# Mutating a nanobody against an EthD domain-containing protein

The target is an EthD domain-containing protein from Pseudomonadota.

Target sequence: MYTVAFIMKRKPGMSLEEFLAYYKDRHGPRMVELIKDEGLISYDHFPVDVEITDGRYVAKDGPAYDAISVYTFETQEQAEKCWAFPDVITDSEAFIDFETMVTLPAARRKVFPLS

Starting nanobody sequence: QLQLVESGGGLVQAGGSLRLSCTASGFTILMGWFRQGPGKEREFVASILYGGETTYYADSVKGRFTISRDNAKNTLYLQMNSLKSEDTAVYYCAARKKFYGGIGKSPSEYDYWGKGTRVTVSS

Folding the sequences together gives this model.
Amino acid sequence: MYTVAFIMKRKPGMSLEEFLAYYKDRHGPRMVELIKDEGLISYDHFPVDVEITDGRYVAKDGPAYDAISVYTFETQEQAEKCWAFPDVITDSEAFIDFETMVTLPAARRKVFPLS
Amino acid sequence: QLQLVESGGGLVQAGGSLRLSCTASGFTILMGWFRQGPGKEREFVASILYGGETTYYADSVKGRFTISRDNAKNTLYLQMNSLKSEDTAVYYCAARKKFYGGIGKSPSEYDYWGKGTRVTVSS
């Protein structure tokens, strides 16, 4: 298995509302359409929830990042093939700030619940 | 192995224009132009993502140079207008195939390089 996280900020000039709407309503479904048959095991969105705070977790000017996407594929080769799909790239360019985007290949460890 | 071949360099008078091309042998996500003048380190000129809408320029060339790409031809362009003697350099095409963050201002962000094309701006 191969897991990768993308940690993203909205594209300059885009509001958080616009970013979150595109992410949920356009990007997510479009990515599933393009890559679901390429060995995709799971795909999860973690949009920032700035309302869940007691003031200790929200930066003065808001959070540094707006969302995390986590993909798990059967193999690294399958994932890297998907990242070369033109429509994957262009849809991502529409709402993500690539200057600050972090790509984090990660080992997935299920700590809880145990199966 | 991805190969990058630059062309379009030459001798041009100050105030003139020149268009550089770089043909890639395959798919690329990030492409960029760097240049190295006499006695200087290689410096960032411009970069462009696959979609063609996201571009970045060094301050010294902003407003004078335009980066673009034709993905059907796997070709990167640099339109250089209002050329100055300080633009004299060997210009290098660079590319990255992997989907990482960053806009390609550092040479370390690129995996593939062309051999360069020489631009000489005469007064």

All structures and binding effects described here are computed, and none is measured experimentally.

1. The first step is Y56R/F99R/G101A, with residues numbered sequentially along each chain. Binder Phe99 nestles among target Phe6, Trp83, Ile89, Phe98 and Met101, while binder Tyr56 and Gly101 only graze the target. The combination is predicted to impair binding severely, so the starting design remains the baseline. No reliable complex emerges. Putting a charged arginine into a hydrophobic pocket is a plausible cause, though that mutation is not tested alone.

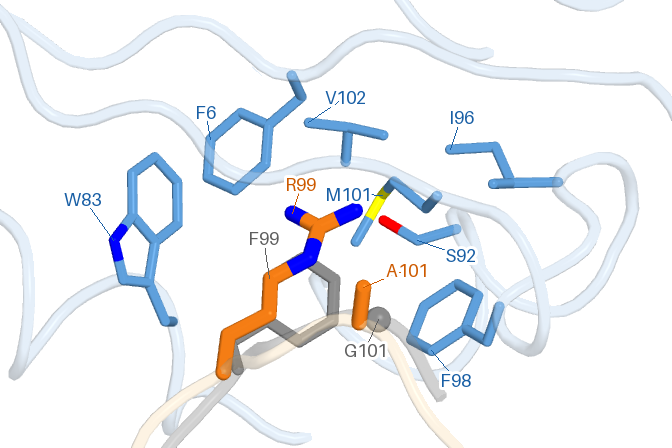
F99R and G101A (old side chains gray, new orange) with target residues (blue) including Phe6, Trp83, Phe98 and Met101. These views use one predicted model apiece and draw its polar contacts as dashes; some don't hold up in repeat predictions, and the text doesn't count them.

2. K97E/S106K/P107E changes three binder residues that make no lasting contact with the target. Computed binding goes up, and all three mutations enter the baseline. Binder Glu97 just reaches target Ala84, and the other two still make no consistent contact. These contacts do not explain the gain, which may come from altered charge or loop shape.

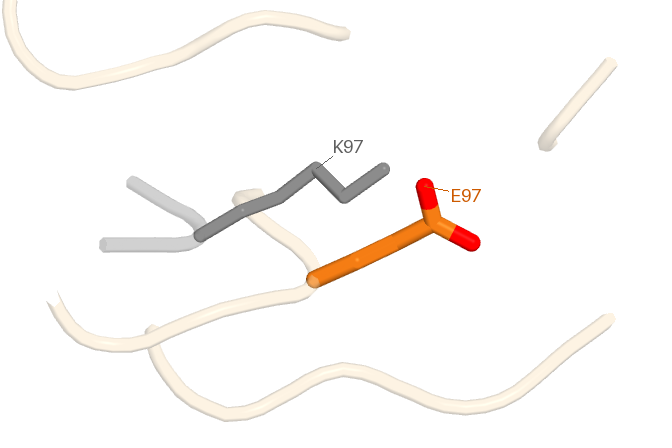
K97E, with no target residue near enough to be drawn.

3. In G51E/T54L/Y100I, the outgoing Gly51 and Thr54 both hydrogen-bond to target Glu93, and binder Tyr100 rests against target Glu80. The predicted effect is strongly negative, and the baseline stands. The variant cannot be placed on the target with confidence. Glutamate may be repelled by target Glu93, and leucine lacks threonine's hydroxyl, but the three effects cannot be separated.

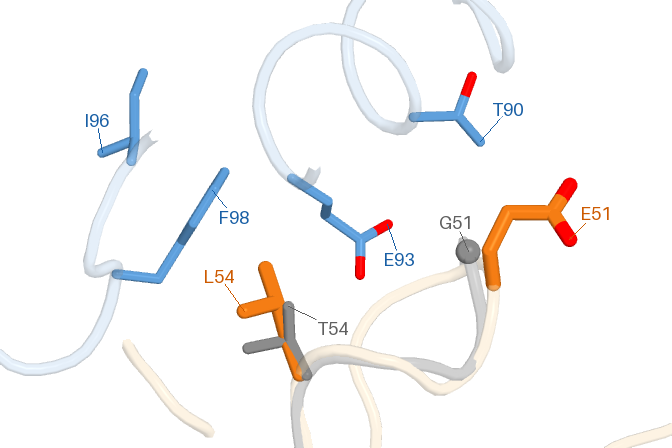
T54L and G51E, overlaid on the baseline complex, with target Thr90, Glu93, Ile96 and Phe98.

4. Next comes I29V/G51S/G101F. Binder Ile29 lies against target Ala84 and Ile89, binder Gly51 bonds through its backbone to target Glu93, and binder Gly101 grazes target Thr103. The set is computed to be highly unfavorable and is dropped. Val29 keeps only target Ile89, Ser51 adds a hydrogen bond to target Glu93, and Phe101 reaches target Phe6, Trp83, Phe98 and Met101. Meanwhile, binder Tyr50 leaves target Thr90, and binder Thr54 loses its backbone bond and packing with target Glu93. The added bulk may win local contacts by displacing their loop.

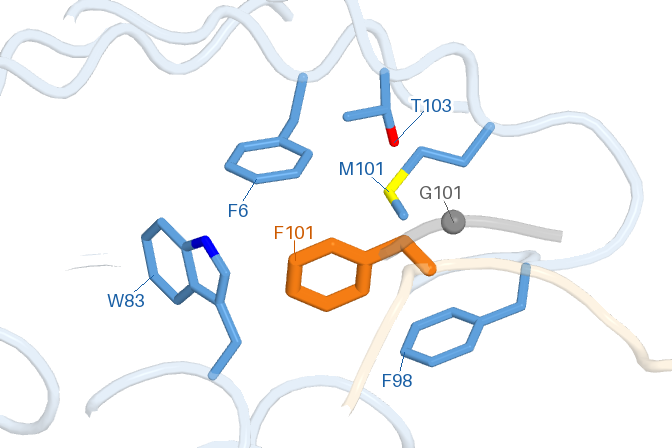
G101F with target Phe6, Trp83, Phe98, Met101 and Thr103.

5. Y50W enlarges a binder tyrosine that sits against target Pro86 and Thr90. Computed binding goes down sharply, so tyrosine stays. No dependable bound arrangement is found. Because this mutation stands alone, it suggests that this spot on the target helix accommodates a phenol ring better than the larger indole.

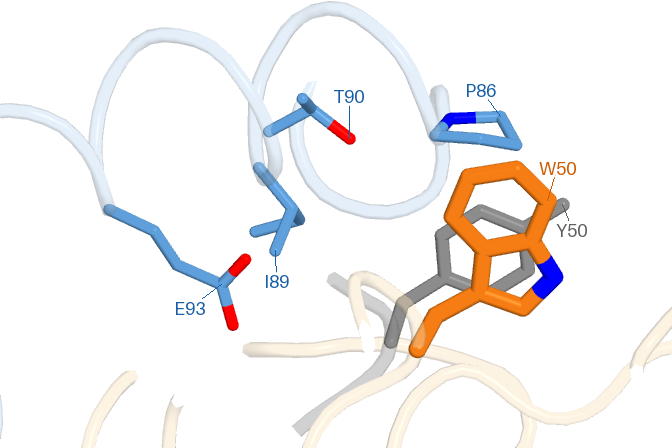
Y50W with target Pro86, Ile89, Thr90 and Glu93.

6. F27L replaces a binder ring that touches target Ala84 and Pro86. The mutation is predicted to be helpful and joins the baseline. Leu27 retains only the contact with target Pro86, and binder Thr54 loses its backbone bond to target Glu93. Added contacts therefore cannot account for the gain, but the smaller hydrophobic side chain may fit more comfortably.

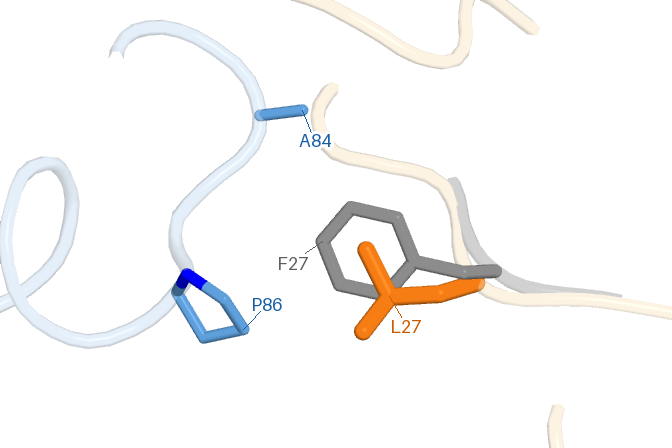
F27L with target Ala84 and Pro86.

7. I103P alters a binder isoleucine that leans on target Phe98 and Glu99. It is predicted to be very harmful and is not kept. Pro103 holds target Glu99 but loses Phe98. Gains elsewhere, including a salt bridge from binder Lys98 to target Glu80, do not compensate. The likely costs are the missing hydrophobic contact and proline's restriction of the backbone.

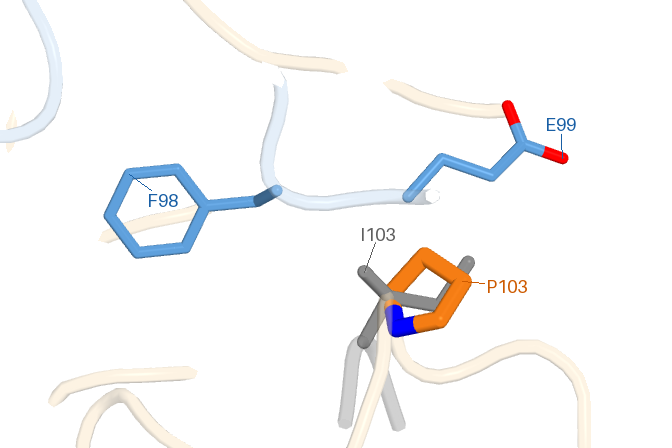
I103P with target Phe98 and Glu99.

8. In E53R/T54S/S108D, binder Glu53 starts out skimming target Glu93, binder Thr54 touches and hydrogen-bonds to that residue, and binder Ser108 has no regular partner. The predicted effect is about neutral, and the baseline is unchanged. The binder backbone at positions 52, 53 and 54 now bonds to target Glu93, and Ser54 preserves the side-chain bond. However, Arg53 approaches the like-charged target Lys11, and binder Tyr56 and Tyr100 lose their hydrogen bonds. Gains and losses may cancel.

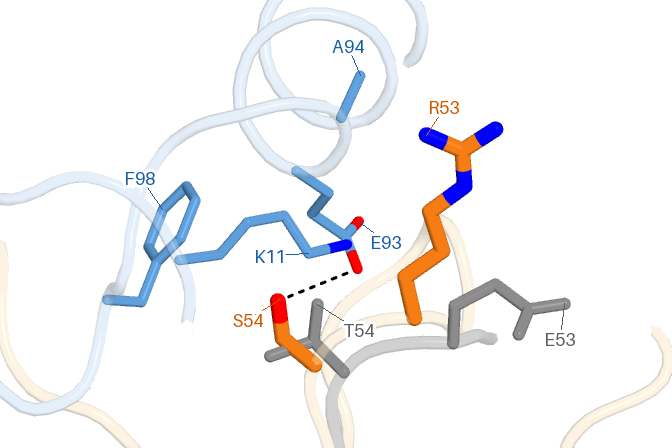
T54S and E53R with target Lys11, Glu93, Ala94 and Phe98.

9. L27F/Y50W/I103L changes binder Leu27 beside target Pro86, binder Tyr50 beside target Pro86 and Thr90, and binder Ile103 beside target Phe98 and Glu99. Together the mutations are predicted to impair binding greatly, and none is retained. The resulting complex is too uncertain to interpret. Steps 5 and 6 already argue against Trp50 and Phe27, so little can be concluded about Leu103.

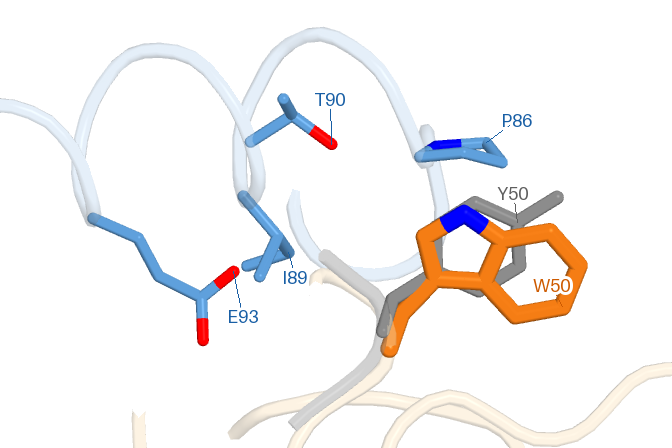
Y50W with target Pro86, Ile89, Thr90 and Glu93.

10. G51K adds a long side chain where the binder backbone hydrogen-bonds to target Glu93. This is computed to be very unfavorable, and glycine remains. Lys51 touches target Thr90 but loses the backbone bond. Binder Tyr50 also parts from target Thr90, and binder Tyr56 from target Glu99. Although lysine complements the nearby glutamate in charge, the position probably needs glycine's small size or backbone freedom.

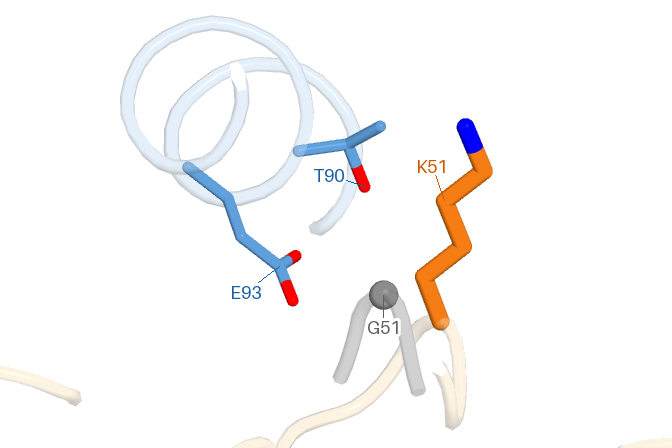
G51K with target Thr90 and Glu93.

11. Y56N shortens a binder residue that lies against target Glu99 and hydrogen-bonds to its backbone. The mutation is predicted to be harmless, but with no clear gain it is not adopted. Asn56 hardly reaches target Glu99, and binder Thr54 loses its packing against target Glu93. Binder Glu53, however, gains a salt bridge to target Lys11 and a backbone bond to target Glu93, which may offset the losses.

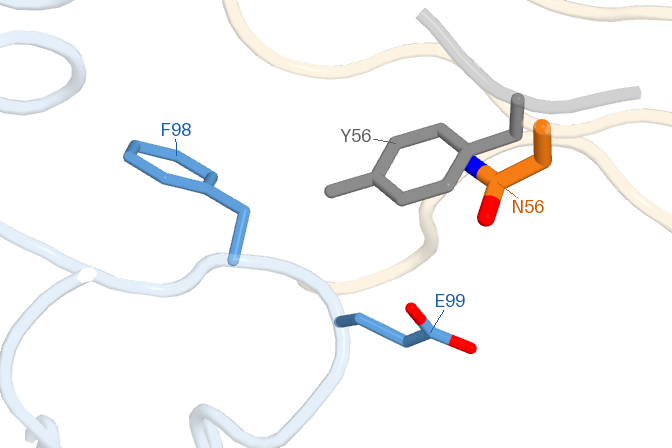
Y56N with target Phe98 and Glu99.

12. S108D, now on its own, changes a binder serine with no persistent target contact. Computed binding stays about level, and the baseline carries on. Asp108 also finds no partner, which probably explains the tolerance. Binder Tyr50 loses touch with target Thr90, so that loss alone is unlikely to explain steps 4 and 10.

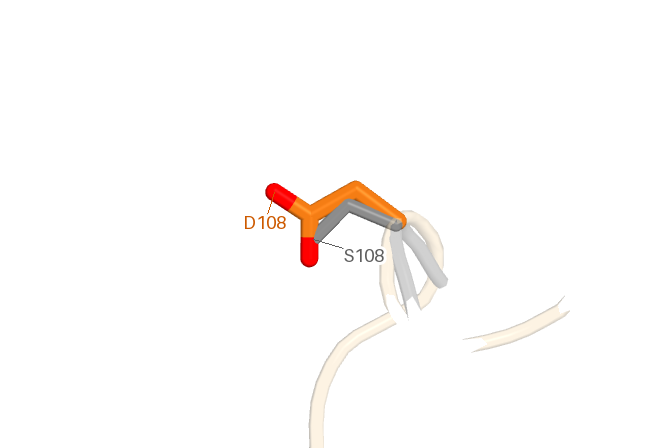
S108D, with no target residue near enough to be drawn.

13. The next step is E53D/F99R/Y100Q. Binder Glu53 brushes target Glu93, and binder Tyr100 touches and hydrogen-bonds to target Glu80. Binder Phe99 fits against target Ile89, Phe98 and Met101 and shares a backbone hydrogen bond with target Trp83. The predicted effect is heavily negative, and the set is discarded. No trustworthy binding geometry results. As in step 1, arginine in the hydrophobic pocket is the suspect, although its companions may contribute.

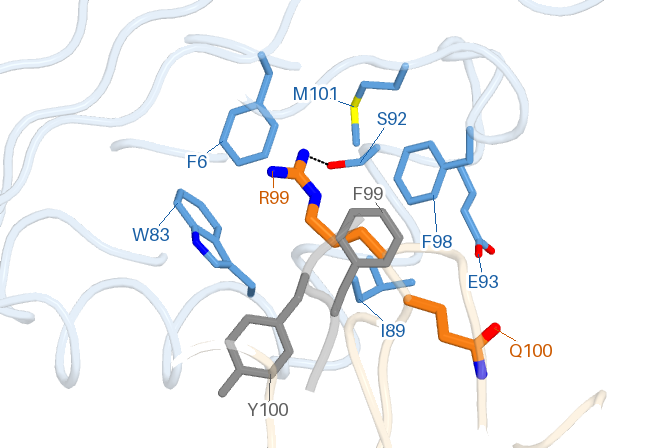
F99R and Y100Q with target residues including Phe6, Trp83, Ile89, Phe98 and Met101.

14. I29V/Y50E/G51H alters binder Ile29 at target Ala84 and Ile89, binder Tyr50 at target Pro86 and Thr90, and binder Gly51 at target Glu93. Computed binding falls steeply, and the baseline holds. The nanobody has no convincing placement. Glutamate may suit the largely nonpolar patch poorly, and histidine may crowd the glycine site, but neither effect is isolated.

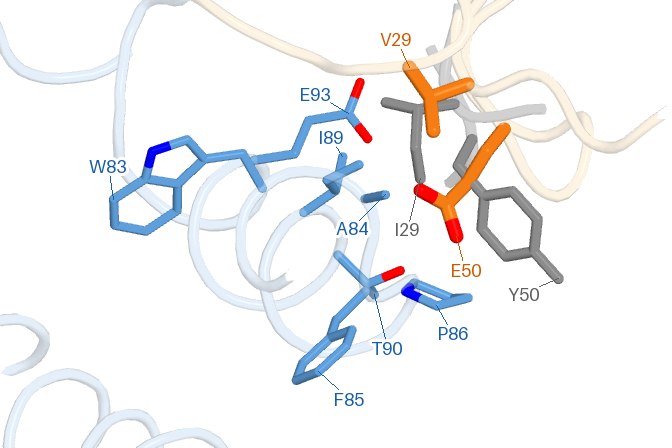
I29V and Y50E with target residues including Ala84, Pro86, Ile89 and Thr90.

15. Y56V/Y100W/I103R replaces two binder tyrosines, hydrogen-bonded to target Glu99 and Glu80 respectively, and the isoleucine against target Phe98 and Glu99. The trio is predicted to be very harmful and is set aside. Val56 has no stable contact, Trp100 touches target Glu80 without a hydrogen bond, and Arg103 loses target Phe98. The salt bridge from binder Lys105 to target Glu99 also disappears, although binder Glu53 gains one with target Lys11. Losing the target Phe98 contact echoes step 7 and may be part of the cause.

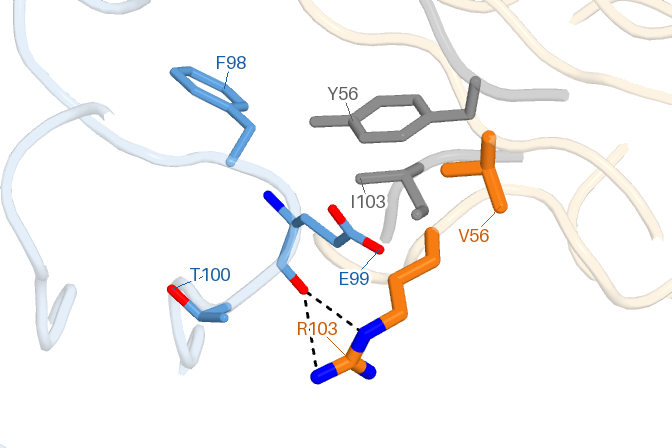
I103R and Y56V with target Phe98, Glu99 and Thr100.

16. T54A trims a binder threonine that touches and hydrogen-bonds to target Glu93. It is computed to be roughly neutral and is not carried forward. The side-chain bond vanishes, as does the bond from binder Tyr56 to target Glu99. The backbones of binder Gly52, Glu53 and Ala54 now bond to target Glu93, apparently standing in for the hydroxyl.

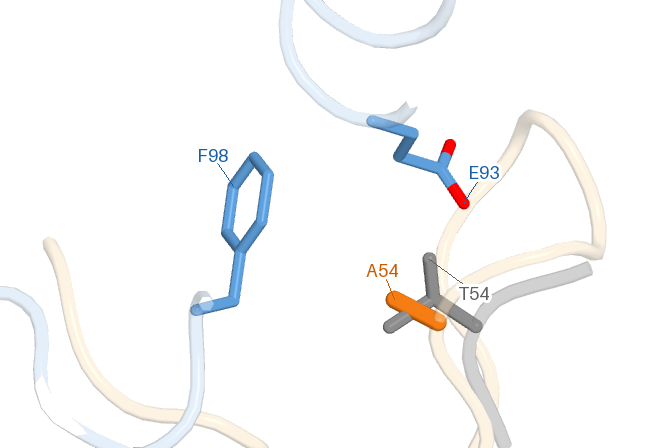
T54A with target Glu93 and Phe98.

The best design is the baseline from step 6, carrying F27L/K97E/S106K/P107E. Its interface is modelled with confidence, and its predicted binding is far better than that of the starting nanobody.

Final sequence: QLQLVESGGGLVQAGGSLRLSCTASGLTILMGWFRQGPGKEREFVASILYGGETTYYADSVKGRFTISRDNAKNTLYLQMNSLKSEDTAVYYCAAREKFYGGIGKKESEYDYWGKGTRVTVSS

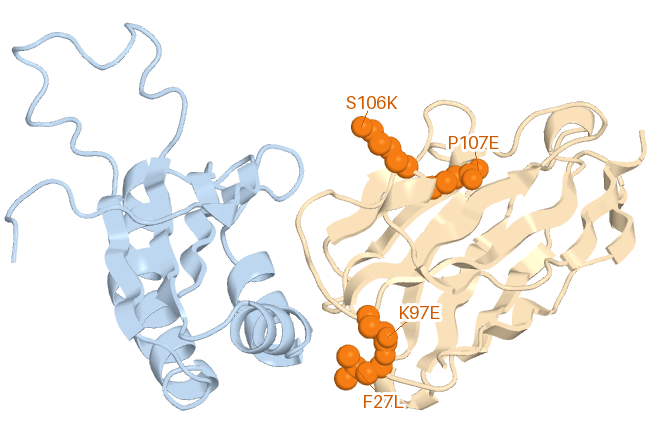
The final complex, with the target pale blue, the binder pale orange and the side chains that differ from the start as orange spheres.

For this target, the predictions favor hydrophobic contacts bordered by polar bonds to glutamates. Binder Phe99 supplies an aromatic ring for target Ile89, Phe98 and Met101, while binder Leu49 and Ile103 add aliphatic contacts with target Phe98. Along target residues 84 to 90, the favored binder has Leu27 rather than phenylalanine, Tyr50 rather than tryptophan, and Ile29. Target Glu93 is met largely by binder backbone, with glycine favored at position 51. At the edges, binder Tyr100 hydrogen-bonds to target Glu80, and binder Lys105 pairs with target Glu99. Binder Glu97, Lys106 and Glu107 are favored as a group, for reasons the contacts leave open.

Binder positions 53, 54, 56 and 108 tolerate some substitutions without a predicted gain. The predictions argue directly against Trp50, Lys51 and Pro103 in the binder. Less directly, through combined mutations, they also disfavor arginine at 99 or 103 and the other side chains tried at 51.